Fitting an antibody to a biotin carrier protein

This site poses a problem of mixed chemistry: acidic and basic side chains lie among small residues and exposed backbone, and a binder must repay the cost of stripping water from any polar group it buries. The target is the biotin carboxyl carrier protein subunit of acetyl-CoA carboxylase from Comamonadaceae, and the binder is an antibody Fv. All structures and binding effects here are model predictions, so experiments might show otherwise.

Target sequence: MKKIHSEISGSVWKVLVQPGQRVLAGEGLLIVESMKMEIPVDAPADGTVREVFVNEGEAVADGQWLVTLD

Starting design: VH: EVQLQQSGAELVRAGSSVKMSCKASGYTFTDYYMNWVKQRPGQGLEWIGYISPDDGYIKYNEKFKGKTTLTVDKSSSTAYMQLRSLTSEDSAVYFCARGDILDGASLFDYWGQGTTLTVSS VL: DIQMTQTTSSLSASLGDRVTISCRASQDIDGNLNWYQQKPDGTVKLLIYYASNLYSGVPSRFSGSGSGTDYSLTISNLEQEDIATYFCQQYLITPFTFGGGTKLEIK

A model of the two together, with the target as the first chain:
């Protein structure tokens, strides 16, 4: 189990994955809009998405737990 | 009641290391980040970094990355900061501060009393 | 790094006054800003988070406003216990950075 933390404050622009989905290292999990830029949050390793804790449009902060991978 | 109790003042020689502590009580230690902040007279406040006690997630201010090591002991609800290769520039008051995320905001809601470090030549 | 500037380093006011403390960011921080109070004994407390939200237990005479690069803390009906230094802090991107502080004194 690996927790994926936001590295920046902003808002969730897109959620690219859902629970149960397999992902490869480097694959996009979601996009945060910050500073008028779309900043991807990528999987750090291969895994299966266990849970996504945020919705599109939601404010997020640096360090916030976004996704759990198995 | 949330409390952060920091270790006492330190007087240490240049070139040595020091490890200071921040003992948390009144809340679930693993639910919140611990931040460290440096305050020099006339220099304002500088954020050093944070650590999540839950999974060990750490972020450092790059300025402090080679200087500091942040750790936690979950069993004692205590956060630690080690400073190495001390110089007079490290003389300051150091705060621990509980980090929370509230409504998408990252904030420091409770602060320790501060630990004064004096580095002598 | 995002620089936070509090151009007024020291401020004197009378009891009962309304005072405004300014903070400017070197770039748009989209409201990702907090305000802290440091009492003369060194004690630090959170006042305002996300530019304008009053933190629990903070007196309602404190308020925050602003957007983009320009932010303000207002203290209405100034009281003796408000003698302190006030810091803004951005959390948009690490390193988190603080303004230089505004010291408030009662004359």

Binder residues carry HC for heavy chain or LC for light chain, numbered sequentially along each; unprefixed residues belong to the target. Each mutant is made from, and compared with, the working design, meaning the best so far.

What is your verdict on HC Y50R, HC D103G and HC S106F together: a help, a hindrance or neither? Prediction: a large help to binding. In CDR-H2, the tyrosine's hydrogen bond to D62 gives way to an arginine salt bridge and a bond to that residue's backbone. The CDR-H3 swaps only graze the target, and HC K59 loses its own bridge to D62. Pairing arginine with the acid is a plausible cause, though the swaps are not separated. All three enter the working design.

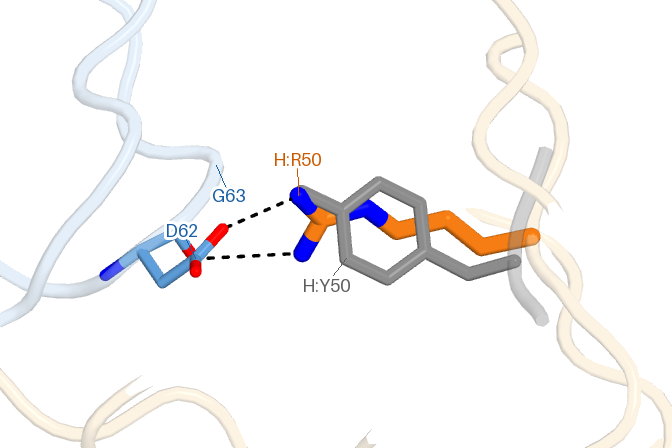
HC Y50R beside target D62 and G63, with the old side chain gray, the new one orange and target residues blue. The close-ups each come from a single predicted structure, whose polar contacts are dashed; the text follows the consensus of the predictions, so the two can differ.

Judge HC R50Y with LC I93K: does binding drop? Prediction: yes, steeply. The reversal removes the charge paired with D62, while lysine replaces a CDR-L3 isoleucine resting against I8. Either could hurt, and the model finds no reliable pose to tell us which.

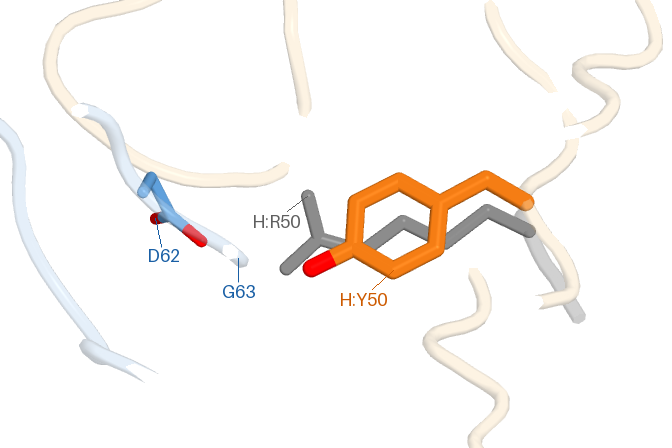
HC R50Y beside target D62 and G63.

Can you tell whether HC D54Q with HC Y57T improves or worsens binding? Prediction: it worsens it greatly. In CDR-H2, the aspartate pairs with K3 and the tyrosine lies against H5. Glutamine lacks the charge and threonine the reach, which may explain why no dependable pose emerges.

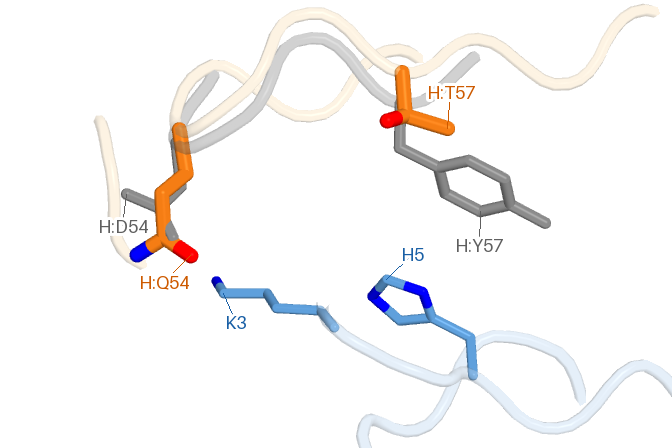
HC D54Q and HC Y57T near target K3 and H5, with the mutant laid onto the earlier pose.

What consequence do HC Y57R and LC D28E have for binding? Prediction: it becomes stronger. Arginine keeps the tyrosine's packing against H5 and adds a hydrogen bond, while HC K59 regains its bridge to D62. The CDR-L1 position has no lasting contact before or after, so arginine seems the likelier contributor. Both swaps are kept.

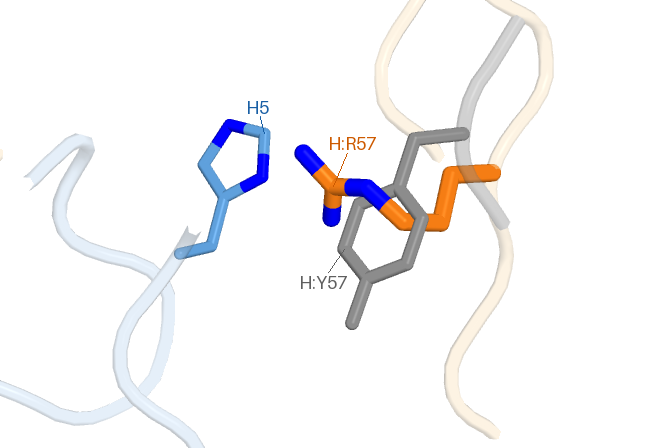
HC Y57R beside target H5.

How should HC F108L with LC T94V rank against the working design? Prediction: above it. The CDR-H3 position stays clear of the target, and valine in CDR-L3 only brushes D62, as threonine does. Their own contacts do not explain the gain, but HC K59 now bonds to the E7 backbone and packs against D62, suggesting an indirect effect. Both are carried forward.

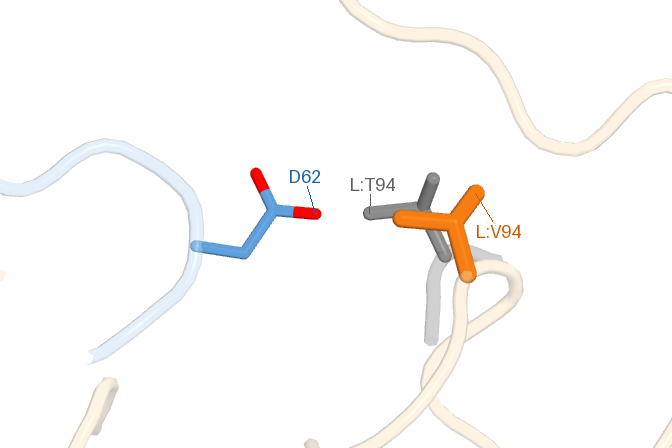
LC T94V beside target D62.

What happens to binding with HC G104L and LC L92F? Prediction: it falls sharply. The CDR-H3 glycine skims A59, V60, A61 and Q64, and the CDR-L3 leucine rests on S9. Both replacements add bulk, so crowding is possible, but the mutant cannot be placed with confidence.

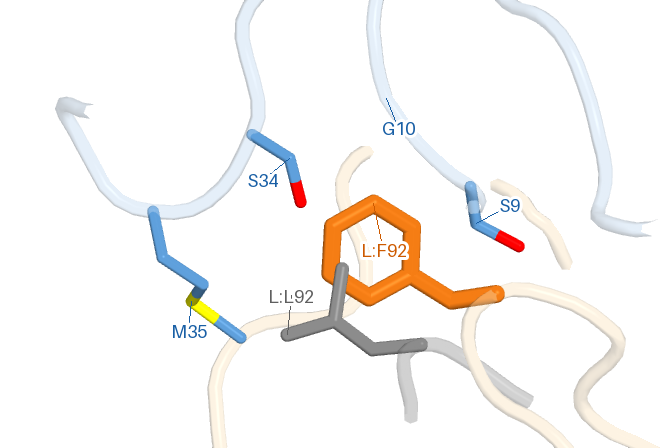
LC L92F near target S9, G10, S34 and M35.

Are HC Y33G and LC Q27M a help, a hindrance or neither? Prediction: a major hindrance. The CDR-H1 tyrosine covers G63 and hydrogen-bonds to its backbone; glycine does neither. Methionine in CDR-L1 turns a glancing touch on M35 into packing, which apparently cannot compensate.

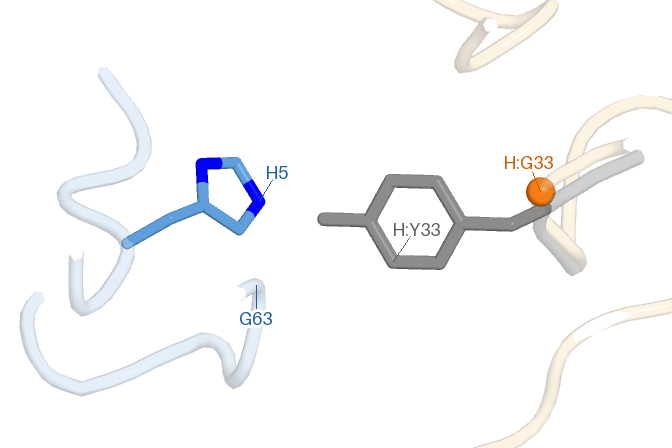
HC Y33G near target H5 and G63.

Judge HC D54T with HC R57Q: does binding drop? Prediction: yes, a long way. The salt bridge to K3 and the hold on H5 both disappear. The binder shifts, and threonine bonds to the M35 backbone instead. A new hydrogen bond can thus accompany a poorer fit overall.

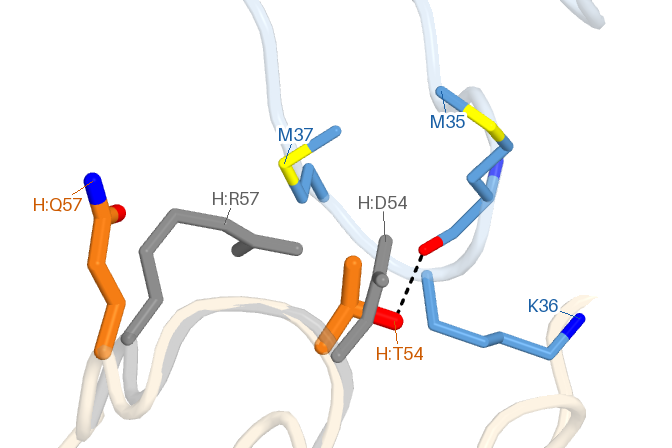
HC D54T and HC R57Q near target M35, K36 and M37, with the old binder laid onto the new pose.

Do HC I101F and HC A105Y improve or worsen binding? Prediction: they worsen it considerably. In CDR-H3, isoleucine fits against A61 and Q64, while phenylalanine spreads onto D62 and G63 too. Tyrosine packs on A59, where alanine only grazes A61. Yet HC R50 and HC K59 lose their packing against D62, and HC K59 its bond to the E7 backbone, so the rings may disturb more than they add.

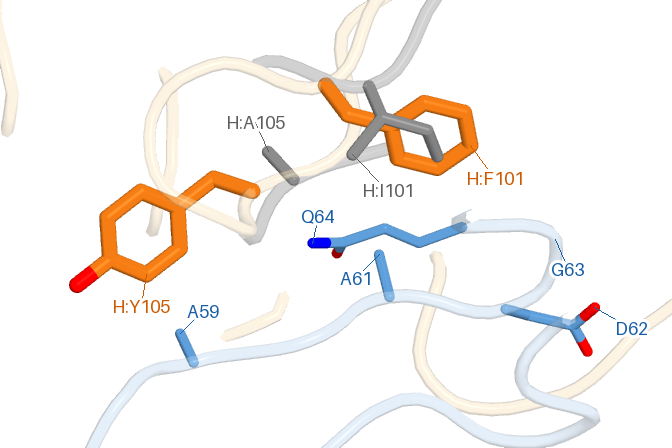
HC I101F and HC A105Y near target A59, A61, D62, G63 and Q64.

What do HC R57Y and LC Y91F do to binding? Prediction: it becomes weaker. Tyrosine bonds to E7 in place of arginine's contacts with H5, and HC R50 no longer packs against D62. The CDR-L3 bond to S9 survives because it uses the binder's backbone. The result fits a preference for arginine over tyrosine at HC 57, although the missing light-chain hydroxyl could also matter.

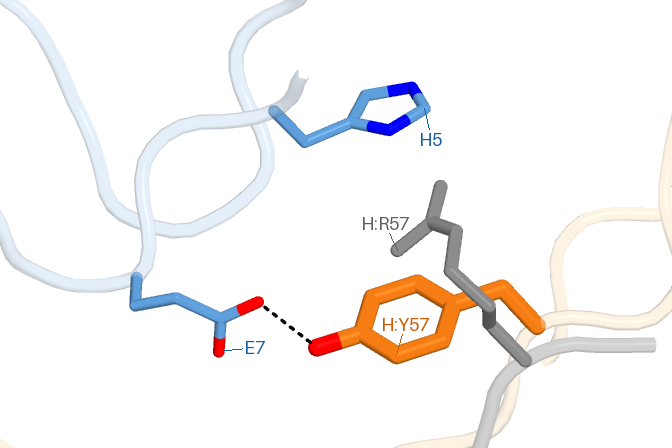
HC R57Y near target H5 and E7.

Where does HC Y33L with LC Y91F rank? Prediction: far below the working design. The light-chain bond to S9 again survives, but leucine loses both tyrosine contacts with G63. As LC Y91F also appears in the previous, milder decline, the heavy-chain swap is the main suspect. Hydrophobic bulk alone seems a poor substitute for a ring tipped with a hydroxyl.

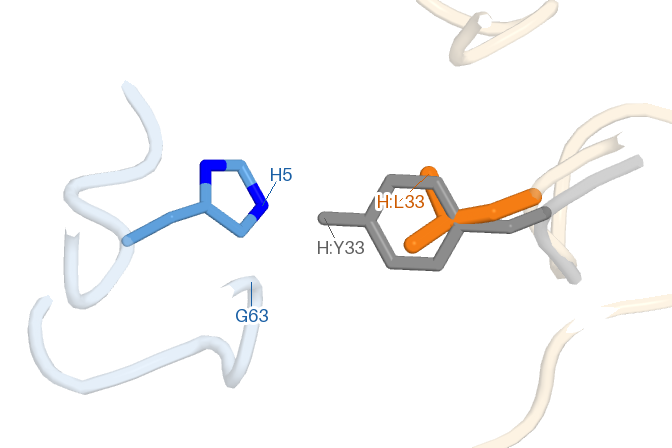
HC Y33L near target H5 and G63.

What happens to binding with HC R57Q and LC Q27M? Prediction: it stays about level. Glutamine lets go of H5 while methionine settles against M35. Either these offset each other or neither matters much. This points toward HC D54T and HC Y33G as the costlier swaps in the earlier pairings. The working design is unchanged.

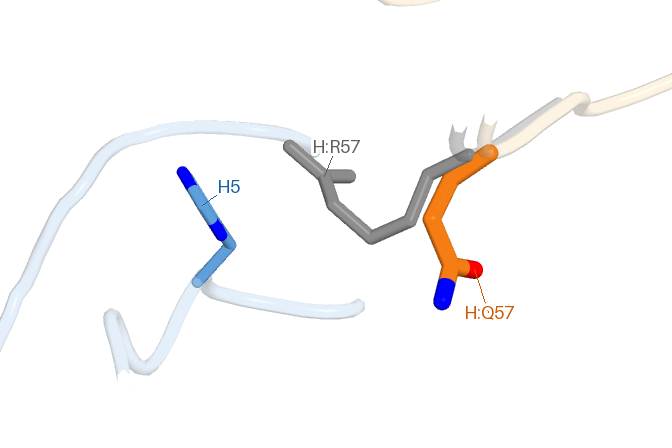
HC R57Q near target H5.

What is your verdict on HC G104L with LC F96Y? Prediction: a severe hindrance to binding. Leucine again replaces the glycine lying close to the target, and a hydroxyl is added to the CDR-L3 ring that presses against D62. No credible pose results. Two such outcomes with HC G104L suggest limited room, though it is never tested alone.

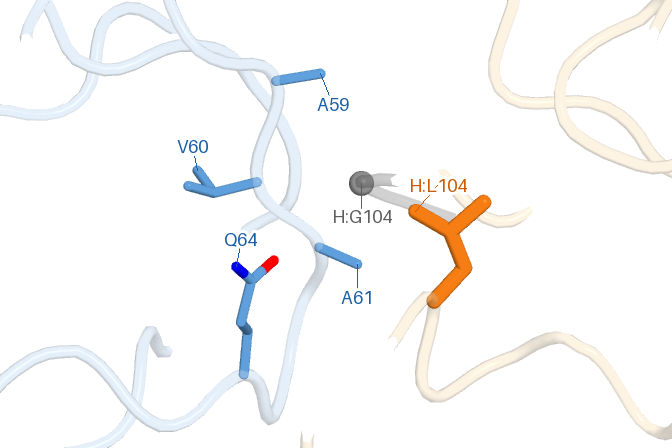
HC G104L near target A59, V60, A61 and Q64, with the mutant laid onto the earlier pose.

Judge HC K59H with HC I101Y: does binding drop? Prediction: yes, heavily. The CDR-H2 lysine bridges both E7 and D62, a job for which shorter, mostly neutral histidine is poorly suited. Tyrosine also puts a ring where isoleucine meets A61 and Q64. With the pose uncertain, blame cannot be divided.

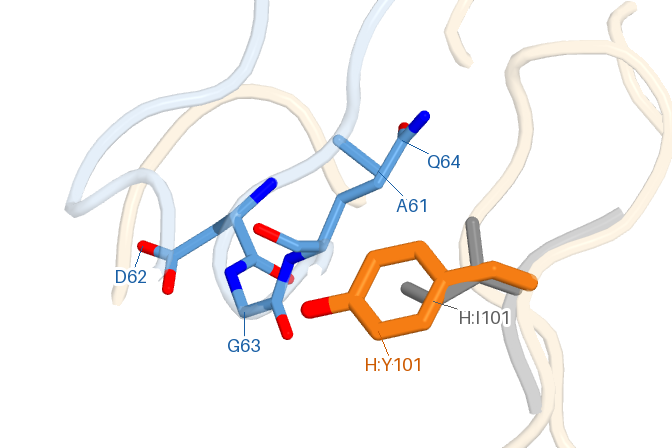
HC I101Y near target A61, D62, G63 and Q64, with the mutant laid onto the earlier pose.

Can you tell whether HC R57M with LC L92N improves or worsens binding? Prediction: it worsens it markedly. Methionine loses contact with H5, and asparagine only skims S9 and M35 instead of packing against S9. Since an earlier mutant gives up H5 at little net cost, losing the nonpolar leucine may be important.

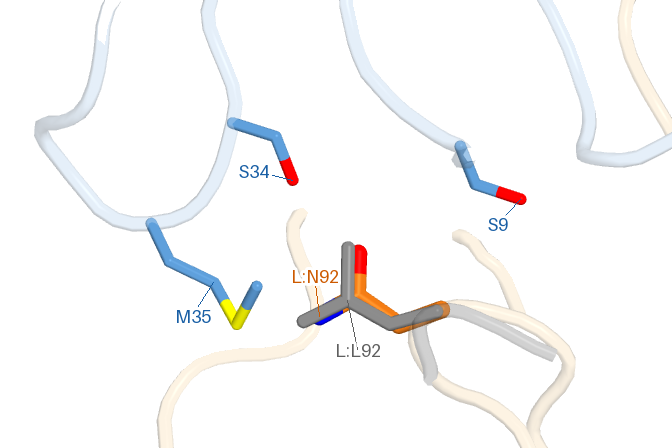
LC L92N near target S9, S34 and M35.

What consequence do HC R57Q, HC G104R and LC L92I have for binding? Prediction: it becomes much weaker. Contact with H5 goes, while isoleucine keeps S9 and adds M35. Arginine, in place of the glycine, forms a salt bridge with E58, and CDR-H3 gains contacts with Q64 and W65. However, HC K59 releases E7 and HC I101 leaves A61. Accommodating the long side chain may cost these established contacts.

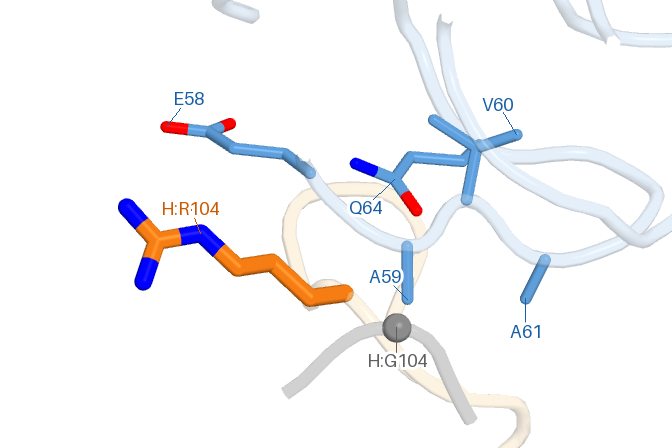
HC G104R near target E58, A59, V60, A61 and Q64.

How should HC I101L with LC Y91E rank against the working design? Prediction: far below it. Leucine changes the branching of the side chain against A61 and Q64. Glutamate replaces the aromatic residue whose backbone binds S9, bringing negative charge toward an already acidic patch. Either might be responsible, as no trustworthy pose is found.

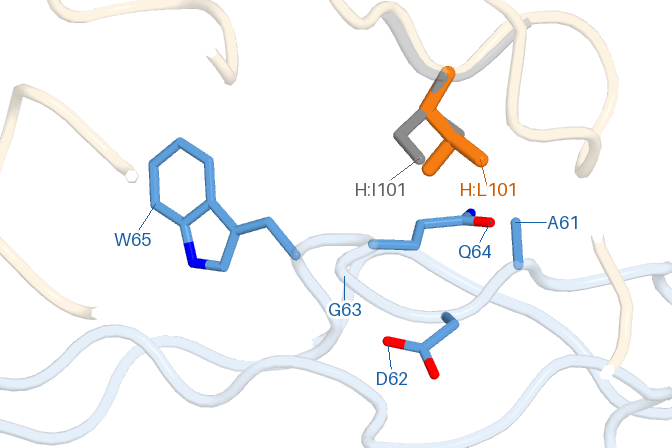
HC I101L near target A61, D62, G63, Q64 and W65, with the mutant laid onto the earlier pose.

The best design overall carries HC Y50R, HC Y57R, HC D103G, HC S106F, HC F108L, LC D28E and LC T94V. It is predicted to bind far better than the start, with a confidently modelled interface.

Final design: VH: EVQLQQSGAELVRAGSSVKMSCKASGYTFTDYYMNWVKQRPGQGLEWIGRISPDDGRIKYNEKFKGKTTLTVDKSSSTAYMQLRSLTSEDSAVYFCARGDILGGAFLLDYWGQGTTLTVSS VL: DIQMTQTTSSLSASLGDRVTISCRASQEIDGNLNWYQQKPDGTVKLLIYYASNLYSGVPSRFSGSGSGTDYSLTISNLEQEDIATYFCQQYLIVPFTFGGGTKLEIK

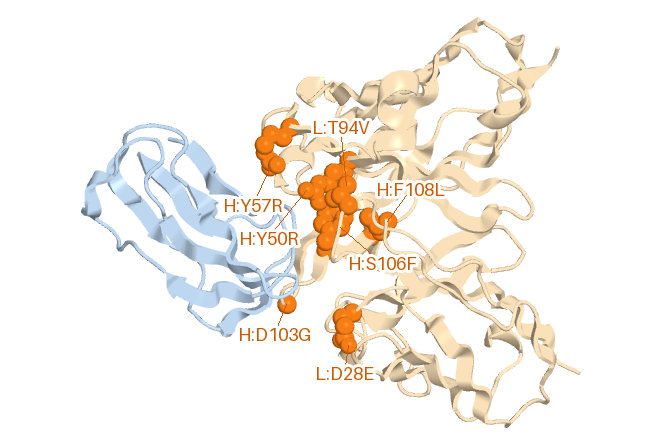
The whole final complex, with the target pale blue, the binder pale orange and side chains that differ from the start as orange spheres.

What does this target want from a binder? The predictions favor complementary charges from CDR-H2: arginine at HC 50 for D62, lysine at HC 59 for E7 and D62, and aspartate at HC 54 for K3. Arginine at HC 57 suits H5 but appears more negotiable. They also favor tyrosine at HC 33 over G63, isoleucine at HC 101 against A61 and Q64, and glycine at HC 104. In CDR-L3, they favor keeping LC Y91 and LC L92 at S9, LC I93 against M35 and LC F96 against D62.

Because swaps come in groups, these individual preferences remain inferences. The predictions argue against neutralizing the salt-bridging residues, adding bulk at HC 101 or HC 104, putting charges into the CDR-L3 contact patch, and gaining peripheral contacts at the expense of those around E7 and D62.